# Mutating a nanobody against a helical patch of an Orf172 domain

The site on this bacteriophage T5 Orf172 DNA-binding domain-containing protein posed a problem of mixed chemistry. Its helices and adjoining loops placed greasy side chains among acids, a lysine and small polar groups. A binder had to cover the hydrocarbon without stranding polar atoms that would otherwise have water for company.

Target sequence: MNLYLYILVDPDKTSRCKVGITKNPDQRIKAYKTANPECYFSVVYIIPDRVHEKKVLSLLKEIFTVKSEYVHSSPKIVQNIIEGYLDDNEIDY

Starting nanobody (VHH) sequence: QVQLQESGGGLVQAGGSLRLSCAASGSEVAKSIITWYRQAPGKQREWVATMTKEGLISYASSVEGRFTLSRDNAKNTVYLQMNSLKPEDTAVYYCNLYEGGRAYWGQGTQVTVSS

Structure prediction before any mutation:
């Protein structure tokens, strides 16, 4: 069973985004859309271990304000930083 | 050992400009995430701007359009050009370099904007 790291975006609030993890992205996005039908995953990555979510969140907390896994920065810069982390750890995406 | 030296701070009238520099040694700015923060007296440290390794830049909404972040890889130095300065921009400005799972900080440079 695969493990997925995602960026959740609310198109009305693009000054922040949520970074999360799930075993089932299709189910997870449906749960978010119950509260906000317009939200979506801007990216979804397969990761080998949940430690990478913890390390990615720790990295983002070193740079930005992070509250309840919401990163107070744009989805584009957060994506770029996560992809740099994945490259540094030799994780294909 | 990674070291960062900020410079370019000072006293300036409102509406004026300053350019802050962050010279790095022991690491390459081109391979690092570079962030400027600021901290006013009695306030929490505030994120100002970040440049990724690929050169993608993001600014806090309070400074966007007035501040410009740039990088000179040959001099291993990052610059923060601050235009249209306001008294609210008064703070100690810190350069931060993130590489290899570690963050490195400069000692900060004071910017004071008088009304």
């Amino acid at each position: 069973m695969n493990l997925y790291l995602y960026i959740l975006v609310d198109p009305d609030k693009t000054s922040r985004c949520k970074v999360g993890i799930t075993k089932n992205p299709d189910q997870r996005i449906k749960a978010y859309k119950t509260a906000n039908p317009e939200c979506y995953f801007s990216v979804v990555y397969i990761i080998p271990d949940r430690v990478h979510e913890k390390k990615v969140l720790s990295l983002l907390k070193e740079i930005f304000t992070v509250k309840s896994e919401y990163v107070h920065s744009s989805p584009k810069i957060v994506q770029n930083i996560i992809e740099g982390y994945l490259d540094d750890n030799e994780i294909d995406y | 050992q990674v070291q960062l030296q900020e410079s370019g701070g000072g006293l300036v009238q409102a509406g004026g400009s300053l350019r802050l520099s962050c010279a790095a040694s022991g690491s390459e700015v081109a391979k690092s995430i570079i962030t400027w923060y600021r901290q006013a007296p009695g306030k929490q440290r505030e994120w100002v701007a970040t440049m990724t390794k690929e050169g993608l830049i993001s600014y806090a909404s309070s400074v966007e359009g007035r501040f410009t972040l740039s990088r000179d890889n040959a001099k291993n130095t990052v610059y923060l050009q601050m235009n249209s300065l306001k008294p609210e921009d008064t703070a100690v400005y810190y350069c931060n370099l993130y590489e290899g799972g570690r963050a490195y900080w400069g000692q900060g440079t004071q910017v004071t904007v008088s009304s």

All structures and outcomes here were computed, with each mutation judged by a modelled interface and nothing measured. Numbering runs sequentially along each chain, without an antibody scheme.

Initially, the nanobody's CDR2 lay against target Ile77, Asn80 and Ile81, while CDR1 and CDR3 reached the area around target Ile63. Framework Tyr37 hydrogen-bonded to the backbone of target Glu62 and Ile63, and framework Trp47 rested on target Phe64. Each candidate was built from and compared with the reference, the best design up to that point. All mutations were in the nanobody.

## Threonine 52 to asparagine, glutamate 54 to threonine

These CDR2 mutations gave a far poorer predicted binder, with no reliable pose. Thr52 had packed against target Ile77, Asn80 and Ile81 while hydrogen-bonding to Asn80, which Glu54 also touched. Asparagine lacks threonine's methyl group and may have suited the isoleucines badly, though either mutation could have been responsible.

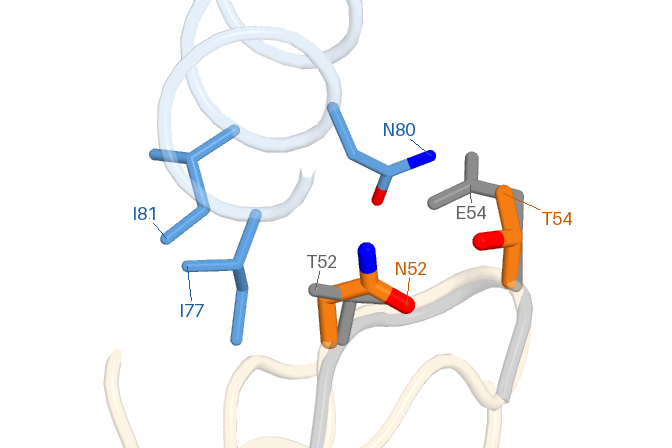
Asn52 and Thr54 overlaid on the earlier pose near target Ile77, Asn80 and Ile81, with old side chains gray, new ones orange and target residues blue. Throughout, dashed lines are the polar contacts of just the one model drawn; the discussion ignores those that don't recur across predictions.

## Serine 58 to glutamate

Glutamate at this CDR2 position made a far better predicted binder and was carried forward. Serine had only packed against target Ile77. Glu58 kept that contact and added hydrogen bonds to target Ser73 and Ser74, including the Ser74 backbone. Its length apparently delivered the carboxylate to a loop rich in hydrogen-bond donors.

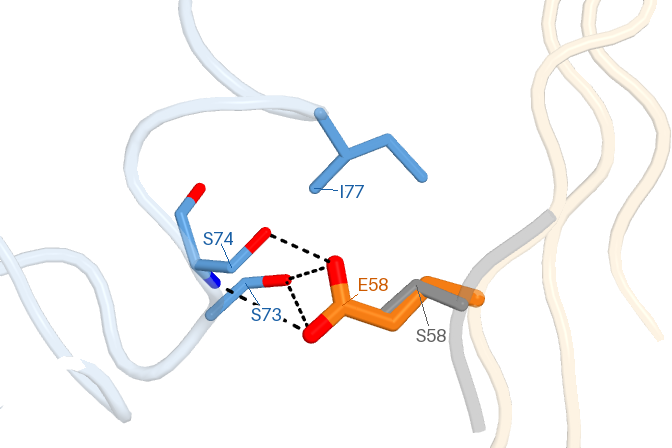
Serine 58 to glutamate, beside target Ser73, Ser74 and Ile77.

## Glutamate 58 to aspartate

Shortening the acid produced a poorer predicted binder, so Glu58 stayed. Asp58 still hydrogen-bonded to target Ser74 and packed against Lys76 and Ile77, but lost the bonds to Ser73 and the Ser74 backbone. Since the charge was unchanged, reach probably made the difference.

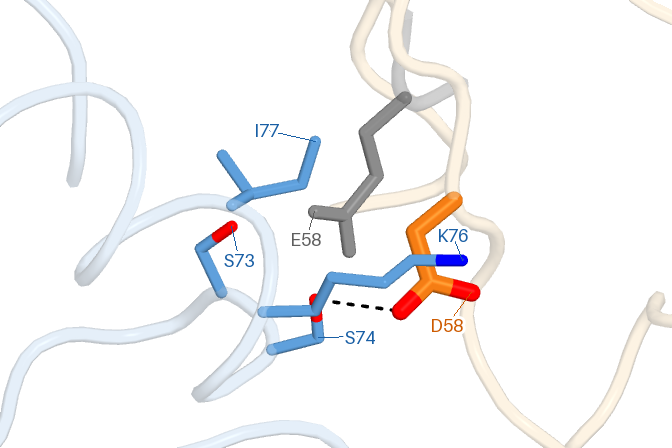
Glutamate 58 to aspartate, with target Ser73, Ser74, Lys76 and Ile77.

## Threonine 50 to methionine, tyrosine 98 to methionine

The double methionine candidate was a much poorer predicted binder and could not be placed with confidence. In the reference, CDR2 Thr50 sat against target Ile63, Phe64 and Ile77, and CDR3 Tyr98 against Leu59 and Glu62. A long side chain might have crowded the space at 50, but neither mutation was tested alone.

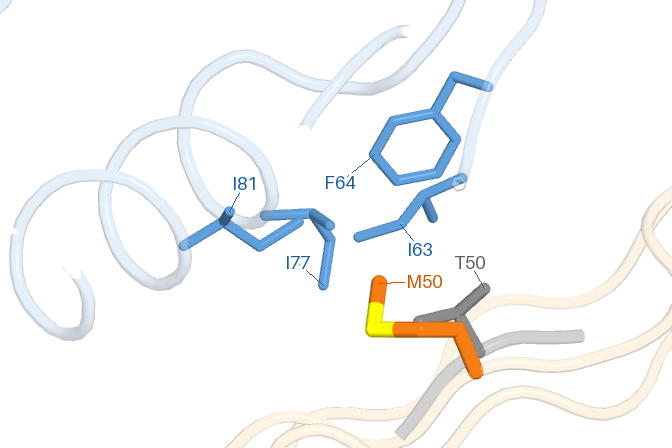
Threonine 50 to methionine, among target Ile63, Phe64, Ile77 and Ile81.

## Isoleucine 33 to leucine

Swapping these isomers in CDR1 yielded a far poorer predicted binder. Leu33 touched target Ile63 and Ile81 just as isoleucine had. Elsewhere, however, nanobody Thr50 lost its packing against target Ile77, Thr52 against Ile81 and Glu58 against Ser74. Moving the side chain's branch point may have changed how the neighboring CDR2 settled.

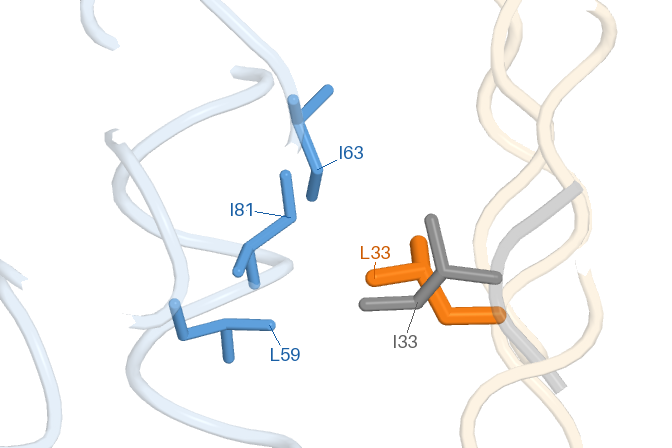
Isoleucine 33 to leucine, facing target Leu59, Ile63 and Ile81.

## Threonine 35 to leucine, leucine 56 to lysine

A far poorer predicted binder resulted, without a trustworthy pose. CDR1 Thr35 had only grazed target Ile63, whereas CDR2 Leu56 had covered Lys76, Ile77 and Asn80. Lysine would have put a positive charge near target Lys76, and leucine would have added bulk at 35. Either could have hurt.

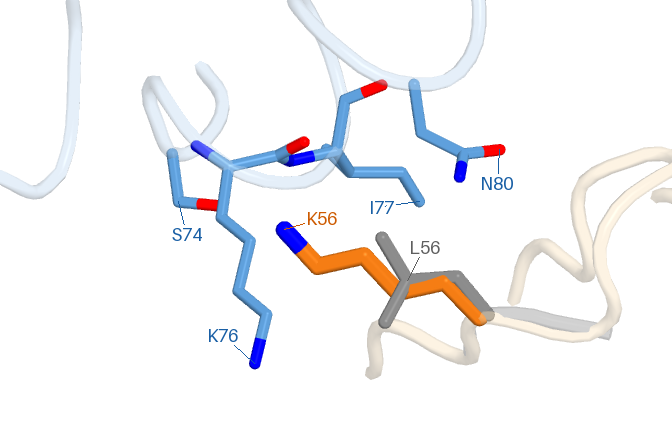
Leucine 56 to lysine, overlaid on the earlier pose near target Ser74, Lys76, Ile77 and Asn80.

## Tyrosine 98 to isoleucine, alanine 103 to serine

This CDR3 pair became the reference as a better predicted binder. Ile98 kept tyrosine's contacts with target Leu59 and Glu62 and also reached Ile63. Where alanine had merely brushed target Glu62, Ser103 hydrogen-bonded to it. Both changes made chemical sense, so the credit could not be divided. Together they came at the cost of nanobody Glu58's packing against target Ser74.

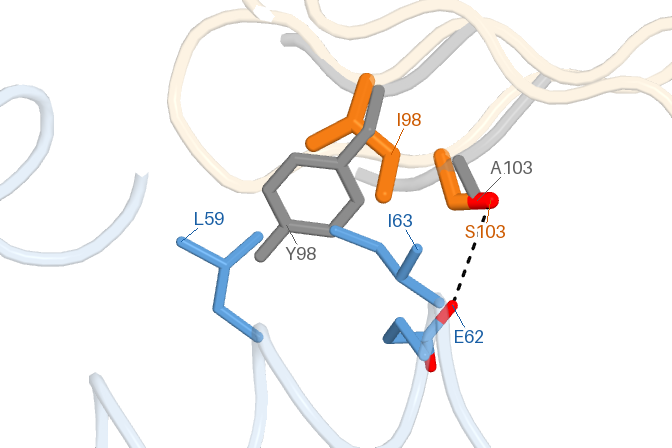
Tyrosine 98 to isoleucine and alanine 103 to serine, with target Leu59, Glu62 and Ile63.

## Lysine 53 to serine

Serine here left a much poorer predicted binder with no dependable pose. Lys53, in CDR2, had lain against target Gly84, hydrogen-bonded to its backbone and formed a salt bridge with Asp88. Serine, being short and neutral, presumably could not replace that anchor.

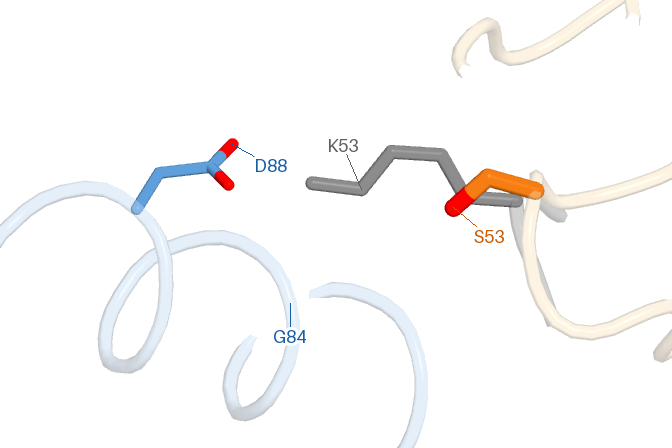
Lysine 53 to serine, overlaid on the earlier pose by target Gly84 and Asp88.

## Glutamate 54 to alanine, isoleucine 98 to alanine

With both alanines, the candidate was a poorer predicted binder. Ala54 removed a negative charge near target Asp87 but gave up most of the contact with Asn80. Ala98 only skimmed target Leu59, where isoleucine had covered Leu59, Glu62 and Ile63. The lost packing seemingly outweighed any relief from repulsion.

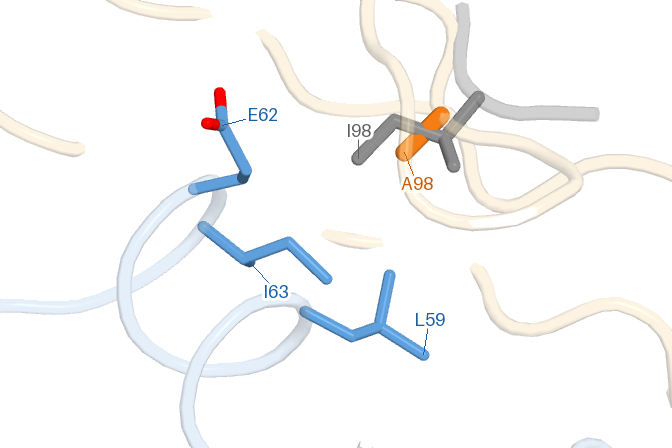
Isoleucine 98 to alanine, opposite target Leu59, Glu62 and Ile63.

## Isoleucine 33 to proline, glutamate 58 to serine

This combination was a far poorer predicted binder, and its placement was uncertain. It removed Ile33 from target Leu59, Ile63 and Ile81, and Glu58 from its hydrogen bond with Ser74. Serine had already proved the less favorable choice at 58, and proline, which lacks a backbone NH, may also have distorted CDR1.

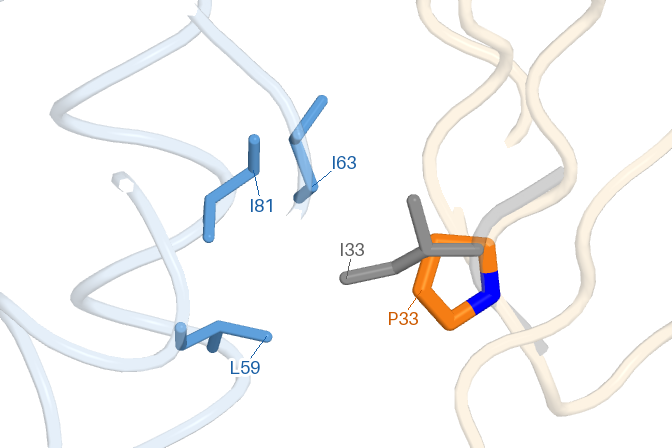
Isoleucine 33 to proline, overlaid on the earlier pose near target Leu59, Ile63 and Ile81.

## Threonine 50 to alanine, glutamate 54 to histidine

The pair made a much poorer predicted binder. His54 looked attractive locally, replacing the like-charge pairing with hydrogen bonds to target Asn80 and Asp87. Ala50, however, lost target Ile63 and hardly met Ile77. Thinner packing at the center was a plausible cause, although histidine's own effect remained unknown.

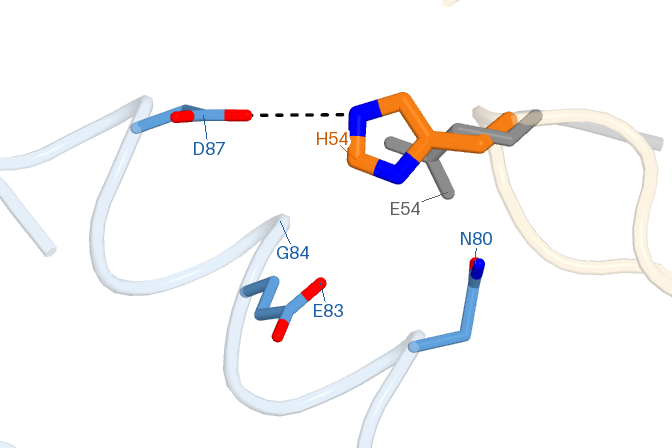
Glutamate 54 to histidine, with target Asn80, Glu83, Gly84 and Asp87.

## Glutamate 54 to glycine, isoleucine 98 to lysine

These mutations led to a poorer predicted binder. Lys98 formed a salt bridge with target Glu62 and still touched Ile63, but left Leu59, while Gly54 scarcely reached Asn80. Nanobody Ser103 lost its hydrogen bond to target Glu62, Thr50 its packing against Ile77, and Lys53 its packing against Gly84. The new ion pair apparently did not repay those losses.

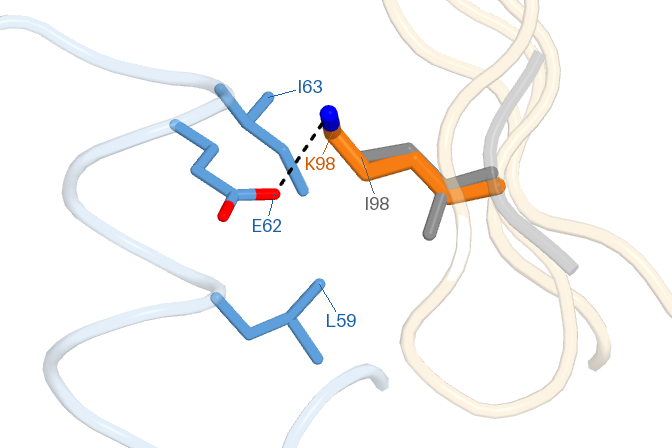
Isoleucine 98 to lysine, beside target Leu59, Glu62 and Ile63.

## Lysine 53 to tyrosine

The tyrosine candidate was a far poorer predicted binder. Tyr53 packed against target Asn80 and hydrogen-bonded to its backbone, abandoning Gly84 and Asp88. The pose shifted, separating nanobody Ile33 and Thr50 from target Ile63, and Thr52 from Ile81. Taken with the serine result, this suggested that lysine's reach and charge helped hold the whole interface in register.

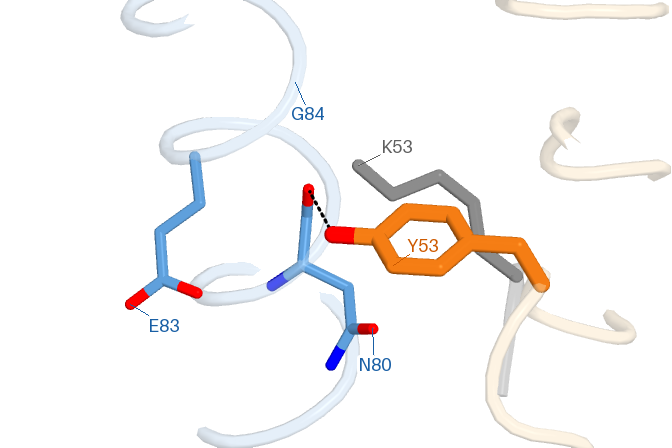
Lysine 53 to tyrosine, with the old nanobody overlaid on the new pose near target Asn80, Glu83 and Gly84.

## Isoleucine 33 to methionine, lysine 53 to threonine

Changing both gave a far poorer predicted binder that found no convincing pose. Methionine replaced the branched side chain against target Leu59, Ile63 and Ile81, and threonine could offer Asp88 no salt bridge. Both positions had been sensitive to single mutations, so either might have sufficed.

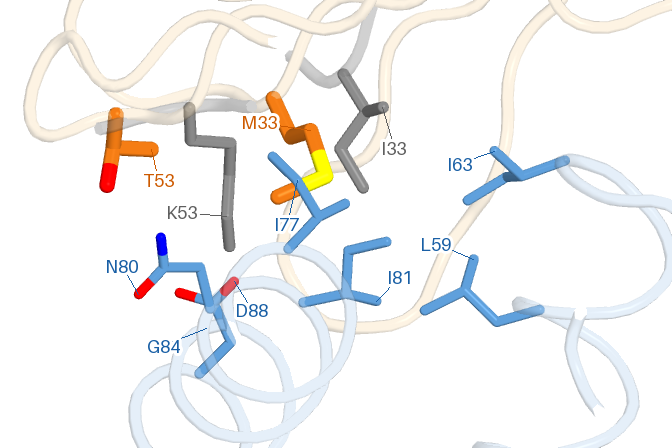
Isoleucine 33 to methionine and lysine 53 to threonine, with target Leu59, Ile63, Ile77, Asn80, Ile81, Gly84 and Asp88.

## Glutamate 28 to isoleucine, glycine 100 to leucine

A better predicted binder emerged, and both mutations were kept. CDR3 Leu100 packed against target Asp88, where glycine had made no lasting contact, and nanobody Thr50 regained its contact with target Phe64. CDR1 position 28 had no persistent target contact before or after. The added packing offered an explanation, but an indirect contribution from Ile28 could not be excluded.

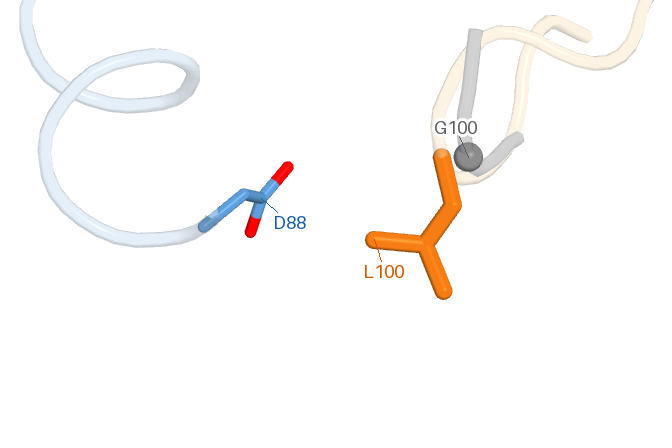
Glycine 100 to leucine, next to target Asp88.

## Threonine 52 to asparagine, isoleucine 57 to valine

This CDR2 pair was a far poorer predicted binder, lacking a credible pose. Ile57 had been only in marginal contact with target Ile77, whereas Thr52 had packed against Ile77, Asn80 and Ile81 and hydrogen-bonded to Asn80. Both candidates carrying Asn52 lost their pose, which pointed toward that mutation without isolating it.

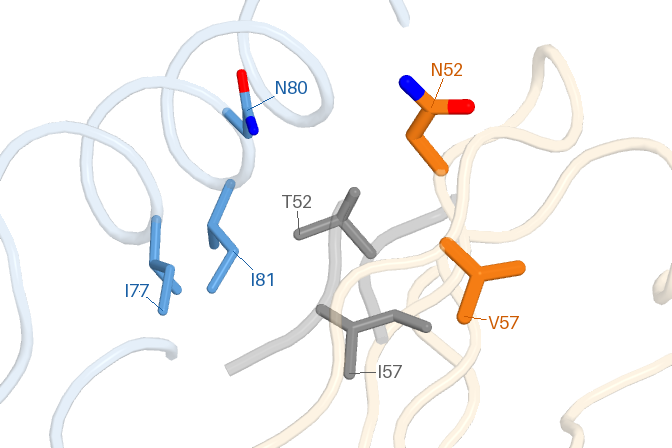
Threonine 52 to asparagine and isoleucine 57 to valine, near target Ile77, Asn80 and Ile81.

## The resulting design

The best design carried Ile28, Glu58, Ile98, Leu100 and Ser103. It was a far better predicted binder than the starting nanobody, with a confidently modelled interface.

Final sequence: QVQLQESGGGLVQAGGSLRLSCAASGSIVAKSIITWYRQAPGKQREWVATMTKEGLIEYASSVEGRFTLSRDNAKNTVYLQMNSLKPEDTAVYYCNLIELGRSYWGQGTQVTVSS

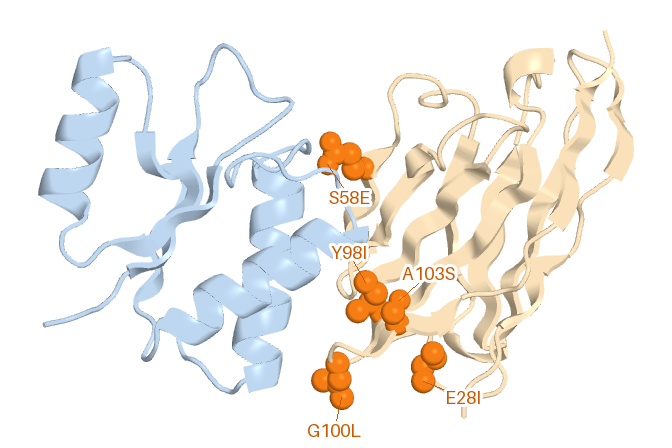
The final complex, with the target pale blue, the nanobody pale orange and side chains that differ from the start as orange spheres.

## What the predictions favored

Against target Leu59, Ile63, Phe64, Ile77 and Ile81, the predictions favored compact, branched side chains: nanobody Ile33, Thr50, Thr52 and Ile98. Nanobody Leu56 extended that cover toward target Lys76, while the unmutated Tyr37 and Trp47 engaged target residues 62 to 64.

Around this core, long charged side chains had the clearest support, with nanobody Lys53 reaching target Gly84 and Asp88, and Glu58 reaching Ser73 and Ser74. Nanobody Ser103 at target Glu62 and Leu100 at Asp88 were favored only as members of pairs. Nanobody Glu54 remained near the like-charged target Asp87, an unresolved point because it was never mutated alone.

The predictions argued against replacing nanobody Lys53 with a neutral residue, shortening Glu58, reshaping Ile33 even to leucine, or accepting a new polar contact at the expense of central packing.